# Nanobody substitutions against a carboxyltransferase domain-containing protein

The target is a carboxyltransferase domain-containing protein from Gammaproteobacteria.

Target sequence: MHINVKDAGEQAVILYLDDVPTEQSIGQLKVLVEIIQEALDDDLIDTIPSYQSVLVQFNPLTTDHQRVSHRIQSALAQRRYNPPVHTRSQIVRLPVYYDVSVGPDLERIARHHQCEIEQVIERHCMNIYHIYAIGFAPGFAYLGHVDDAIAMPRLEHPRAQVPAGSVAIADHQTAVYPKASPGGWNLIGRCPSPLFQPQQAHSLPFSVGDRIQFMPISQQEFLDLGGSLDDV

Starting nanobody, numbered sequentially along the chain: QVQLQESGGGLVQPGGSLRLSCAASGFILGNYIASWVRQAPGEGREWVSSIFSRSSTPYYADSVKGRFTIARDNVKNTLYLLMDSLKSDDTAVYYCARFSSSRSPTSSWGQGTQVTVSS

The predicted pose of the binder on its target:
Amino acid sequence: MHINVKDAGEQAVILYLDDVPTEQSIGQLKVLVEIIQEALDDDLIDTIPSYQSVLVQFNPLTTDHQRVSHRIQSALAQRRYNPPVHTRSQIVRLPVYYDVSVGPDLERIARHHQCEIEQVIERHCMNIYHIYAIGFAPGFAYLGHVDDAIAMPRLEHPRAQVPAGSVAIADHQTAVYPKASPGGWNLIGRCPSPLFQPQQAHSLPFSVGDRIQFMPISQQEFLDLGGSLDDV
Amino acid sequence: QVQLQESGGGLVQPGGSLRLSCAASGFILGNYIASWVRQAPGEGREWVSSIFSRSSTPYYADSVKGRFTIARDNVKNTLYLLMDSLKSDDTAVYYCARFSSSRSPTSSWGQGTQVTVSS
């Protein structure tokens, strides 16, 4: 694992996974976040993983850039001597009800790409996605890469209320809204919201480095998994 | 041959406890979202709890949260529902189910086990 550490403002460093192919870097980011959390312990404020990097925020009252860099690199050296057991990445499959009633932008995407709604759904659900970033909102994970044939810019005018569980596309990213909130992503379906419970003390049912695939389900299956259509 | 077989239902007093079991065969239970769904007489199906395939993170309907515990034993290929503090409203047939996409065998259900809570 080749890590380049750079200072980032007053209380952070950025770790870059240089010379690592994108597919392998996602798995190594998950391991790297675990190493950082263990190495920095109480001095750690947050880790913000991205495509091939991790932003590490630390408490500047108790440590500094040089100490943080040294502790991380020492922990990495221990891991090279005692390498982690390699586990195959697994596909986490998320159930989605795709329908215009819960995905009002399906028609707009299909029209924009001169295809049928069924083709938008097929390209979305057959693709395998990686978690490239987790936002500050609990449970909101940015998944990439959305097929160019269904990619779509954000709405010009965001919706005031996007229902919890809404599955959406913005540019080449897709996500599930963990709670009702304002948003400008193109809505294409709905995941049963109880499967995403971001207020629990535990993280998402998946982590950075997992592979994600969306699985179409019927309306009845959506309801049988705790989904709600009360707003439709 | 995909098969789900529930057991452990019965008659219990309010405040009592039961453990439901669902033995799975013909597939690996841990590769699917495994669920308990119940149906009271004269009502539609009501989702009770699910356990996610990878993380084993459990999810519960608000009506059972804090009282019911879902668990999966991957060695025995068995799903459990531990029900505590049972109420009369919990009276229903409890089904074990696995869910998949609408493009392959969509869902598989057991035959159900009756839970009756009465004084």
């Amino acid at each position: 694992m080749h890590i380049n550490v750079k200072d980032a403002g007053e209380q952070a460093v950025i770790l870059y996974l240089d010379d690592v192919p994108t597919e392998q870097s996602i798995g190594q980011l998950k391991v790297l976040v675990e190493i950082i959390q263990e190495a920095l312990d109480d001095d750690l404020i947050d880790t913000i993983p991205s495509y091939q990097s991790v932003l590490v925020q630390f408490n500047p009252l108790t440590t500094d850039h040089q100490r943080v860099s040294h502790r991380i690199q020492s922990a990495l050296a221990q891991r090279r001597y005692n390498p982690p057991v390699h586990t195959r990445s697994q596909i986490v499959r998320l159930p989605v009800y795709y329908d215009v009633s819960v995905g009002p932008d399906l028609e707009r995407i299909a029209r924009h790409h001169q295809c049928e709604i069924e083709q938008v759904i097929e390209r979305h659900c057959m693709n395998i996605y990686h978690i490239y970033a987790i936002g500050f909102a609990p449970g909101f994970a940015y998944l990439g890469h959305v097929d160019d044939a269904i990619a779509m810019p954000r709405l010009e005018h965001p919706r005031a209320q996007v229902p919890a569980g809404s599955v959406a596309i913005a540019d080449h990213q897709t996500a599930v809204y963990p709670k009702a909130s304002p948003g400008g992503w193109n809505l294409i379906g709905r995941c049963p919201s109880p499967l995403f419970q971001p207020q629990q003390a535990h993280s998402l049912p998946f982590s950075v480095g997992d592979r994600i695939q969306f699985m179409p389900i019927s309306q009845q299956e959506f309801l049988d998994l705790g989904g709600s259509l009360d707003d439709v | 041959q995909v098969q789900l077989q529930e057991s452990g239902g019965g008659l219990v007093q309010p405040g009592g406890s039961l453990r439901l079991s669902c033995a799975a065969s013909g597939f690996i239970l841990g590769n699917y979202i495994a669920s308990w769904v119940r149906q009271a007489p004269g009502e539609g199906r009501e989702w009770v709890s699910s356990i996610f395939s990878r993380s084993s993170t459990p999810y519960y309907a608000d009506s059972v949260k804090g009282r019911f515990t879902i668990a999966r034993d991957n060695v025995k290929n068995t799903l459990y529902l531990l029900m505590d503090s049972l109420k009369s409203d919990d009276t229903a047939v409890y089904y074990c189910a696995r869910f998949s996409s609408s493009r392959s065998p969509t869902s598989s259900w057991g035959q159900g086990t009756q839970v009756t809570v009465s004084s």

All structures and binding outcomes here are computed predictions, not measurements.

## S55E + F99Y

Q: For binding, is S55E + F99Y an improvement or a regression over the starting design?

A: A large predicted regression. Beforehand, S55 in CDR2 rests against target P205, and F99 in CDR3 lies on the target helix bearing E221, D224 and L225. The variant has no reliable pose. A charge beside proline or an extra hydroxyl against the helix could be responsible. The starting design remains the running best.

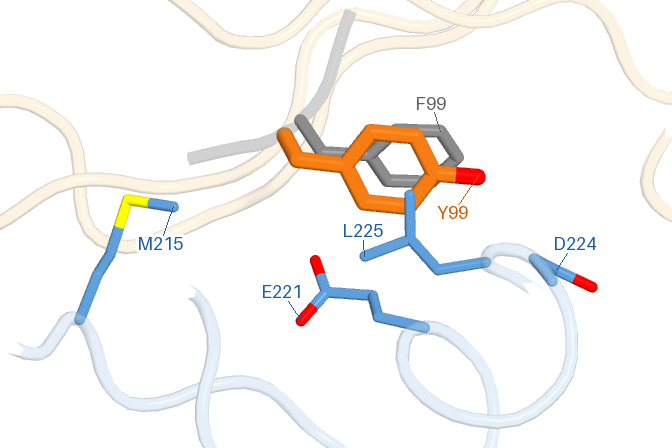
F99Y beside target M215, E221, D224 and L225, with the old side chain gray, the new one orange and target residues blue. These views use one predicted model apiece and draw its polar contacts as dashes; only those that persist from model to model count as bonds in the text.

## I33L + F52Y

Q: Is the effect of I33L + F52Y on affinity enhancing, neutral or detrimental?

A: Enhancing, by prediction. In CDR1, L33 keeps isoleucine's contact with target P95 and also reaches L225. In CDR2, Y52 still lies against target L94, L195 and P205, losing V92 but adding a hydrogen bond to the L195 backbone. Both substitutions plausibly refine the fit to this hydrophobic patch, though neither is tested alone.

Elsewhere, binder W47 gains target L195, and binder R54 moves clear of the target's like-charged K30. Binder S55 loses its packing and T106 its hydrogen bond. This variant becomes the running best.

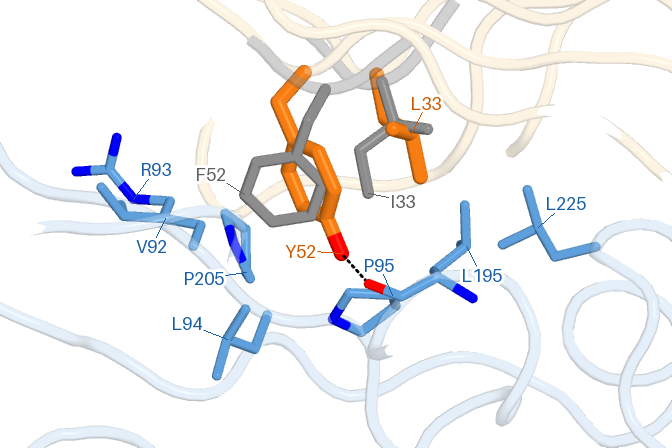
I33L + F52Y among target L94, P95, L195, P205 and L225.

## Y52V + T57S

Q: Which label fits Y52V + T57S: beneficial, detrimental or neutral?

A: Strongly detrimental to predicted binding, with no dependable placement on the target. Valine lacks both the ring that covers target L94, L195 and P205 and tyrosine's hydrogen-bonding hydroxyl. Binder T57 only grazes target H202, so Y52V is the likelier cause.

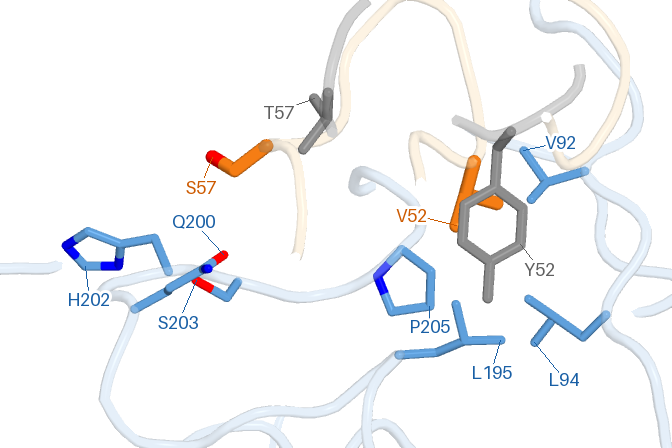
Y52V + T57S near target L94, L195, H202 and P205.

## S50F + Y59W

Q: Does S50F + Y59W reduce binding to the target?

A: Yes, predicted binding falls sharply. Binder S50 sits just within reach of target L195 and L225. Binder Y59 lies against target loop residues L195, S203 and P205, hydrogen-bonding to the backbone of S203 and L204. No clear pose emerges for the variant, perhaps because the larger rings crowd this area.

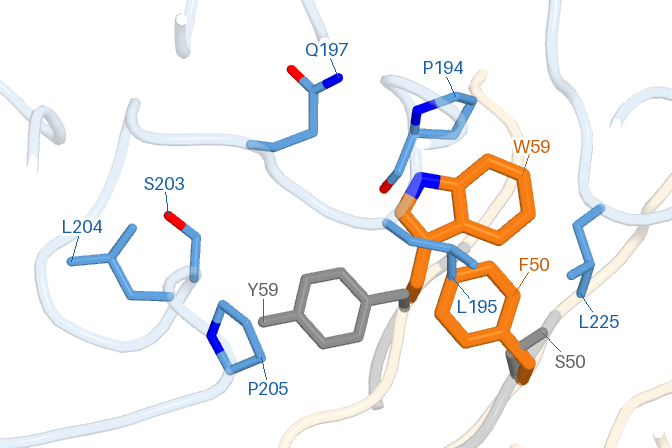
S50F + Y59W overlaid on the earlier pose, near target L195, S203, L204, P205 and L225.

## Y59I + S100R

Q: Should I expect Y59I + S100R to boost binding?

A: No, expect a steep decline. Isoleucine's side chain cannot replace Y59's hydrogen bonds to the target loop. Binder S100 hydrogen-bonds to target E221, and although arginine complements that charge, it may be too long for the site. The modelled complex is too uncertain to distinguish these explanations.

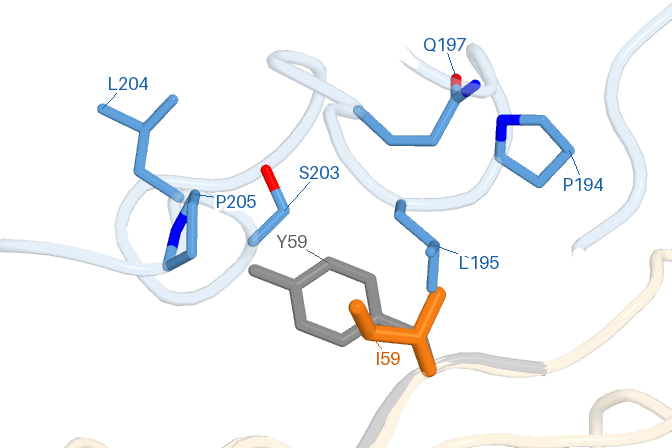
Y59I overlaid on the earlier pose, near target L195, S203, L204 and P205.

## L33T + F99N

Q: What happens to binding when the nanobody carries L33T + F99N?

A: It is predicted to deteriorate greatly, leaving no trustworthy pose. In the running best, binder L33 and F99 both meet target L225, with L33 also covering P95. Smaller, polar replacements probably cover this nonpolar surface poorly.

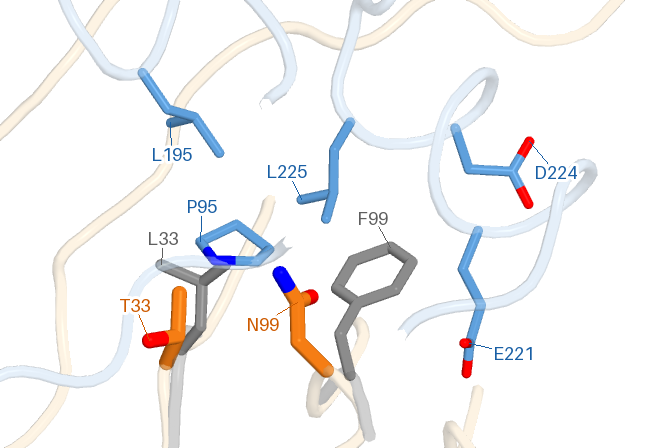
L33T + F99N overlaid on the earlier pose, near target P95, E221, D224 and L225.

## L33E + Y52W

Q: Is L33E + Y52W an improvement or a regression over the running best?

A: A major regression in computed binding, without a settled pose. Glutamate would put a charge against the target's nonpolar P95 and L225. Tryptophan stays aromatic, but may be too bulky to preserve Y52's hydrogen bond to target L195. Either could account for the loss.

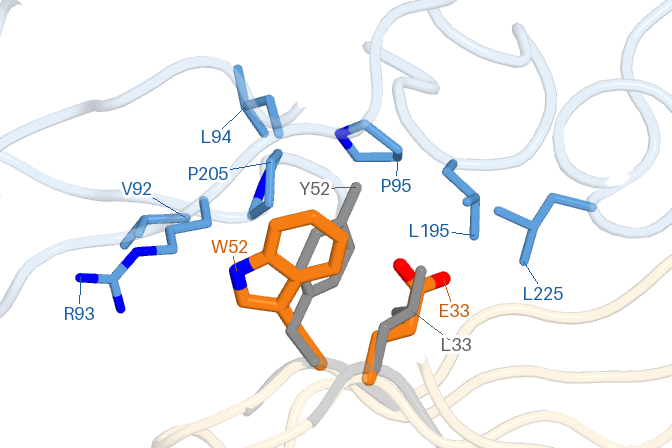
L33E + Y52W overlaid on the earlier pose, near target L94, P95, L195 and L225.

## Y52L + F99Y

Q: How would you classify Y52L + F99Y: enhancing, neutral or detrimental?

A: Highly detrimental to predicted affinity, and the variant cannot be placed reliably. Leucine is hydrophobic but lacks tyrosine's reach toward the target L195 backbone. F99Y again features in a large loss, which casts suspicion on its hydroxyl without isolating it.

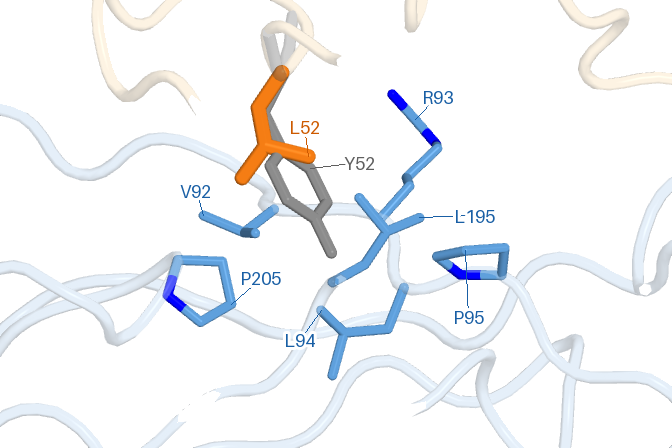
Y52L overlaid on the earlier pose, near target V92, L94, L195 and P205.

## L33S + Y59L

Q: Is L33S + Y59L best labelled beneficial, detrimental or neutral?

A: Detrimental, by a wide predicted margin. Serine is probably too short and polar to bridge target P95 and L225, while leucine gives up Y59's ring and hydroxyl beside target S203 and L204. With no credible pose, both explanations remain inferences.

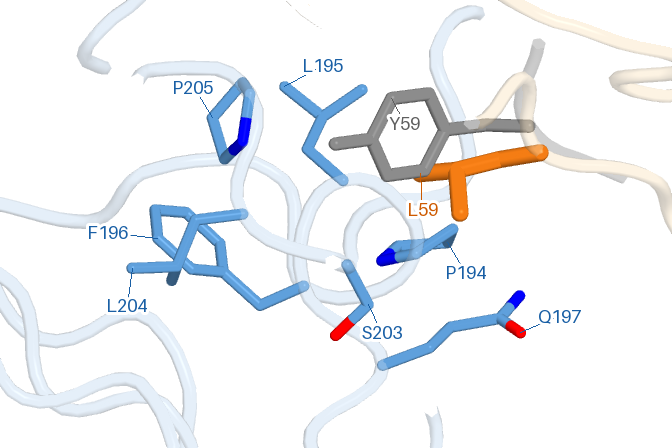
Y59L near target L195, Q197, S203, L204 and P205.

## Y32F + S101G

Q: Does Y32F + S101G reduce binding?

A: No, it increases predicted binding. Binder position 32 makes no consistent target contact with either ring. Binder S101 rests on target M215, whereas G101 only brushes M215 and P216. The pose shifts, and binder R54 gains a hydrogen bond to target Q90. The local contacts do not explain the gain, though glycine may let CDR3 settle differently. Both substitutions join the running best.

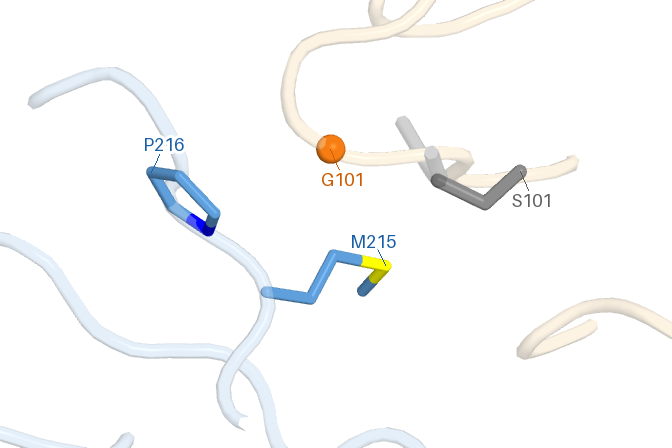
S101G beside target M215 and P216.

## N31E + L33W

Q: Should I expect a boost from N31E + L33W?

A: No, expect a large decline. Binder N31 lightly contacts target R93, while E31 has no lasting partner. W33 keeps target P95 but trades M215 and L225 for L195, P205 and a hydrogen bond to the R93 backbone.

As the pose shifts, binder Y52 exchanges target L94 and its L195 hydrogen bond for V92 and a bond to the R93 backbone. Binder W47 also loses target L195. The bulky indole seems to displace a better arrangement, despite making new contacts.

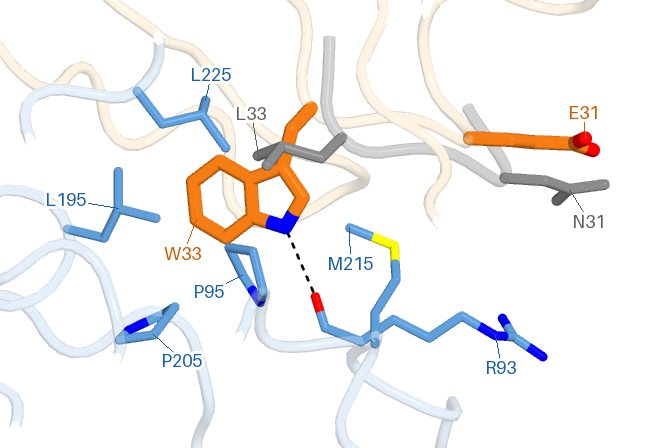
N31E + L33W near target R93, P95, L195, P205, M215 and L225.

## T57S + P105G

Q: What happens to binding with T57S + P105G?

A: It is predicted to improve. Neither original residue has a steady partner. Now S57 skims target L204 and P205, and G105 skims target S218 and E221. In the shifted pose, binder S100 hydrogen-bonds to target E221 through backbone and side chain, and binder R103 bonds to the target Y98 backbone. Binder R54 loses its bond to target Q90, and binder S107 its packing and backbone bond with target E221.

Removing proline may free CDR3 to rearrange, although T57S could contribute. Both are carried forward.

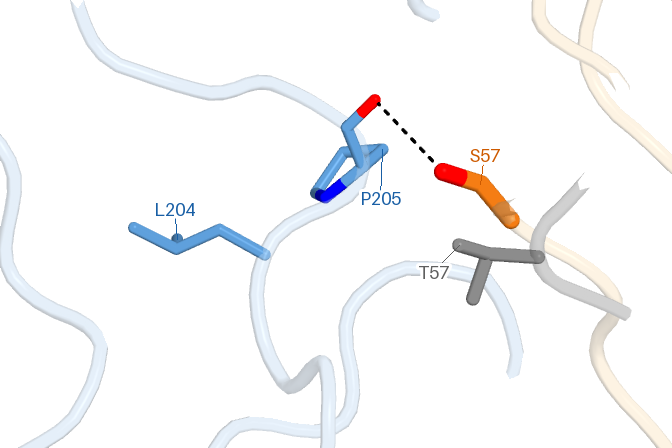
T57S beside target L204 and P205.

## S53G + S102G

Q: Against the running best, is S53G + S102G an improvement or a regression?

A: A large regression in modelled binding. G53 loses serine's hydrogen bond to the target I91 backbone. G102 retains backbone pairing with target P216 but drops S218. Some packing is gained elsewhere, yet binder Y52 and S100 lose their hydrogen bonds to target L195 and E221, respectively. These serines may hold the loops in register.

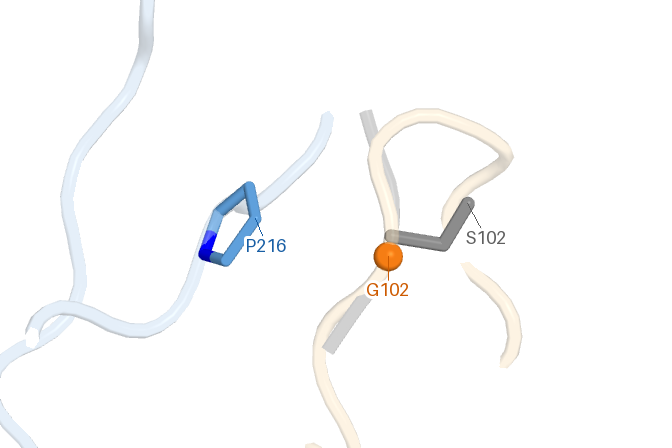
S102G beside target P216.

## F99R + T106A

Q: Is F99R + T106A enhancing, neutral or detrimental for affinity?

A: Severely detrimental in the prediction, with no well-defined pose. Binder F99 lies against target E221 and L225, while T106 only grazes E221. Arginine is therefore the stronger suspect: it matches the helix's negative charge but probably cannot reproduce the ring's packing.

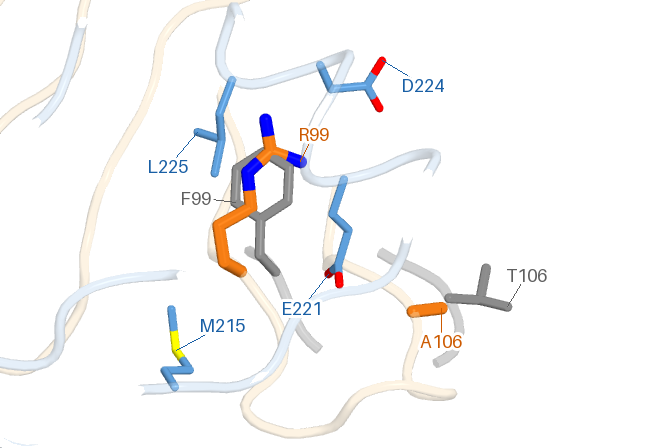
F99R + T106A near target M215, E221, D224 and L225.

## The resulting design

The overall best carries Y32F + I33L + F52Y + T57S + S101G + P105G. Its interface is confidently modelled, and it is predicted to bind far better than the start.

Final sequence: QVQLQESGGGLVQPGGSLRLSCAASGFILGNFLASWVRQAPGEGREWVSSIYSRSSSPYYADSVKGRFTIARDNVKNTLYLLMDSLKSDDTAVYYCARFSGSRSGTSSWGQGTQVTVSS

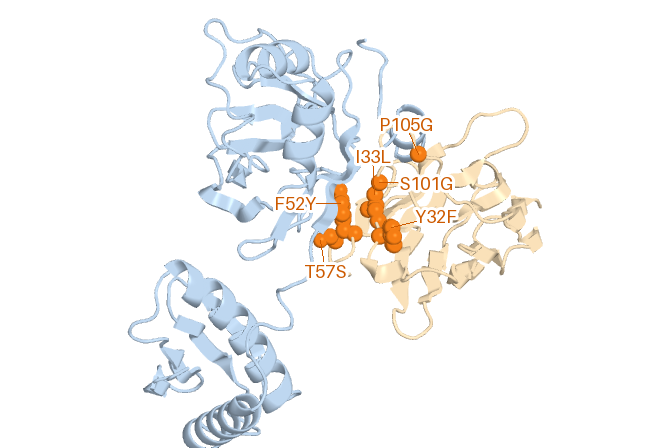
The final complex, with the target pale blue, the binder pale orange and side chains that differ from the start as orange spheres.

## What this target wants from a binder

The predictions favor closely fitted hydrophobic side chains edged by hydrogen bonds to the target backbone. Binder L33 bridges target P95 and L225, tyrosines at binder positions 52 and 59 engage the loop around target L195, and binder F99 covers the helix at target E221 and L225. Serines at binder positions 53, 100 and 102 supply hydrogen bonds.

Binder W47 and W109 add packing, while R45, R54 and R103 form salt bridges with target D224, D210 and E118, respectively. None of these tryptophans or arginines is varied.

Because substitutions come in pairs, single-position lessons are tentative. The predictions favor variants with glycine at binder positions 101 and 105, but not at 53 and 102 together. They disfavor variants that put polar or very bulky residues at 33, or that replace Y52, Y59 or F99, even with the larger aromatics tried.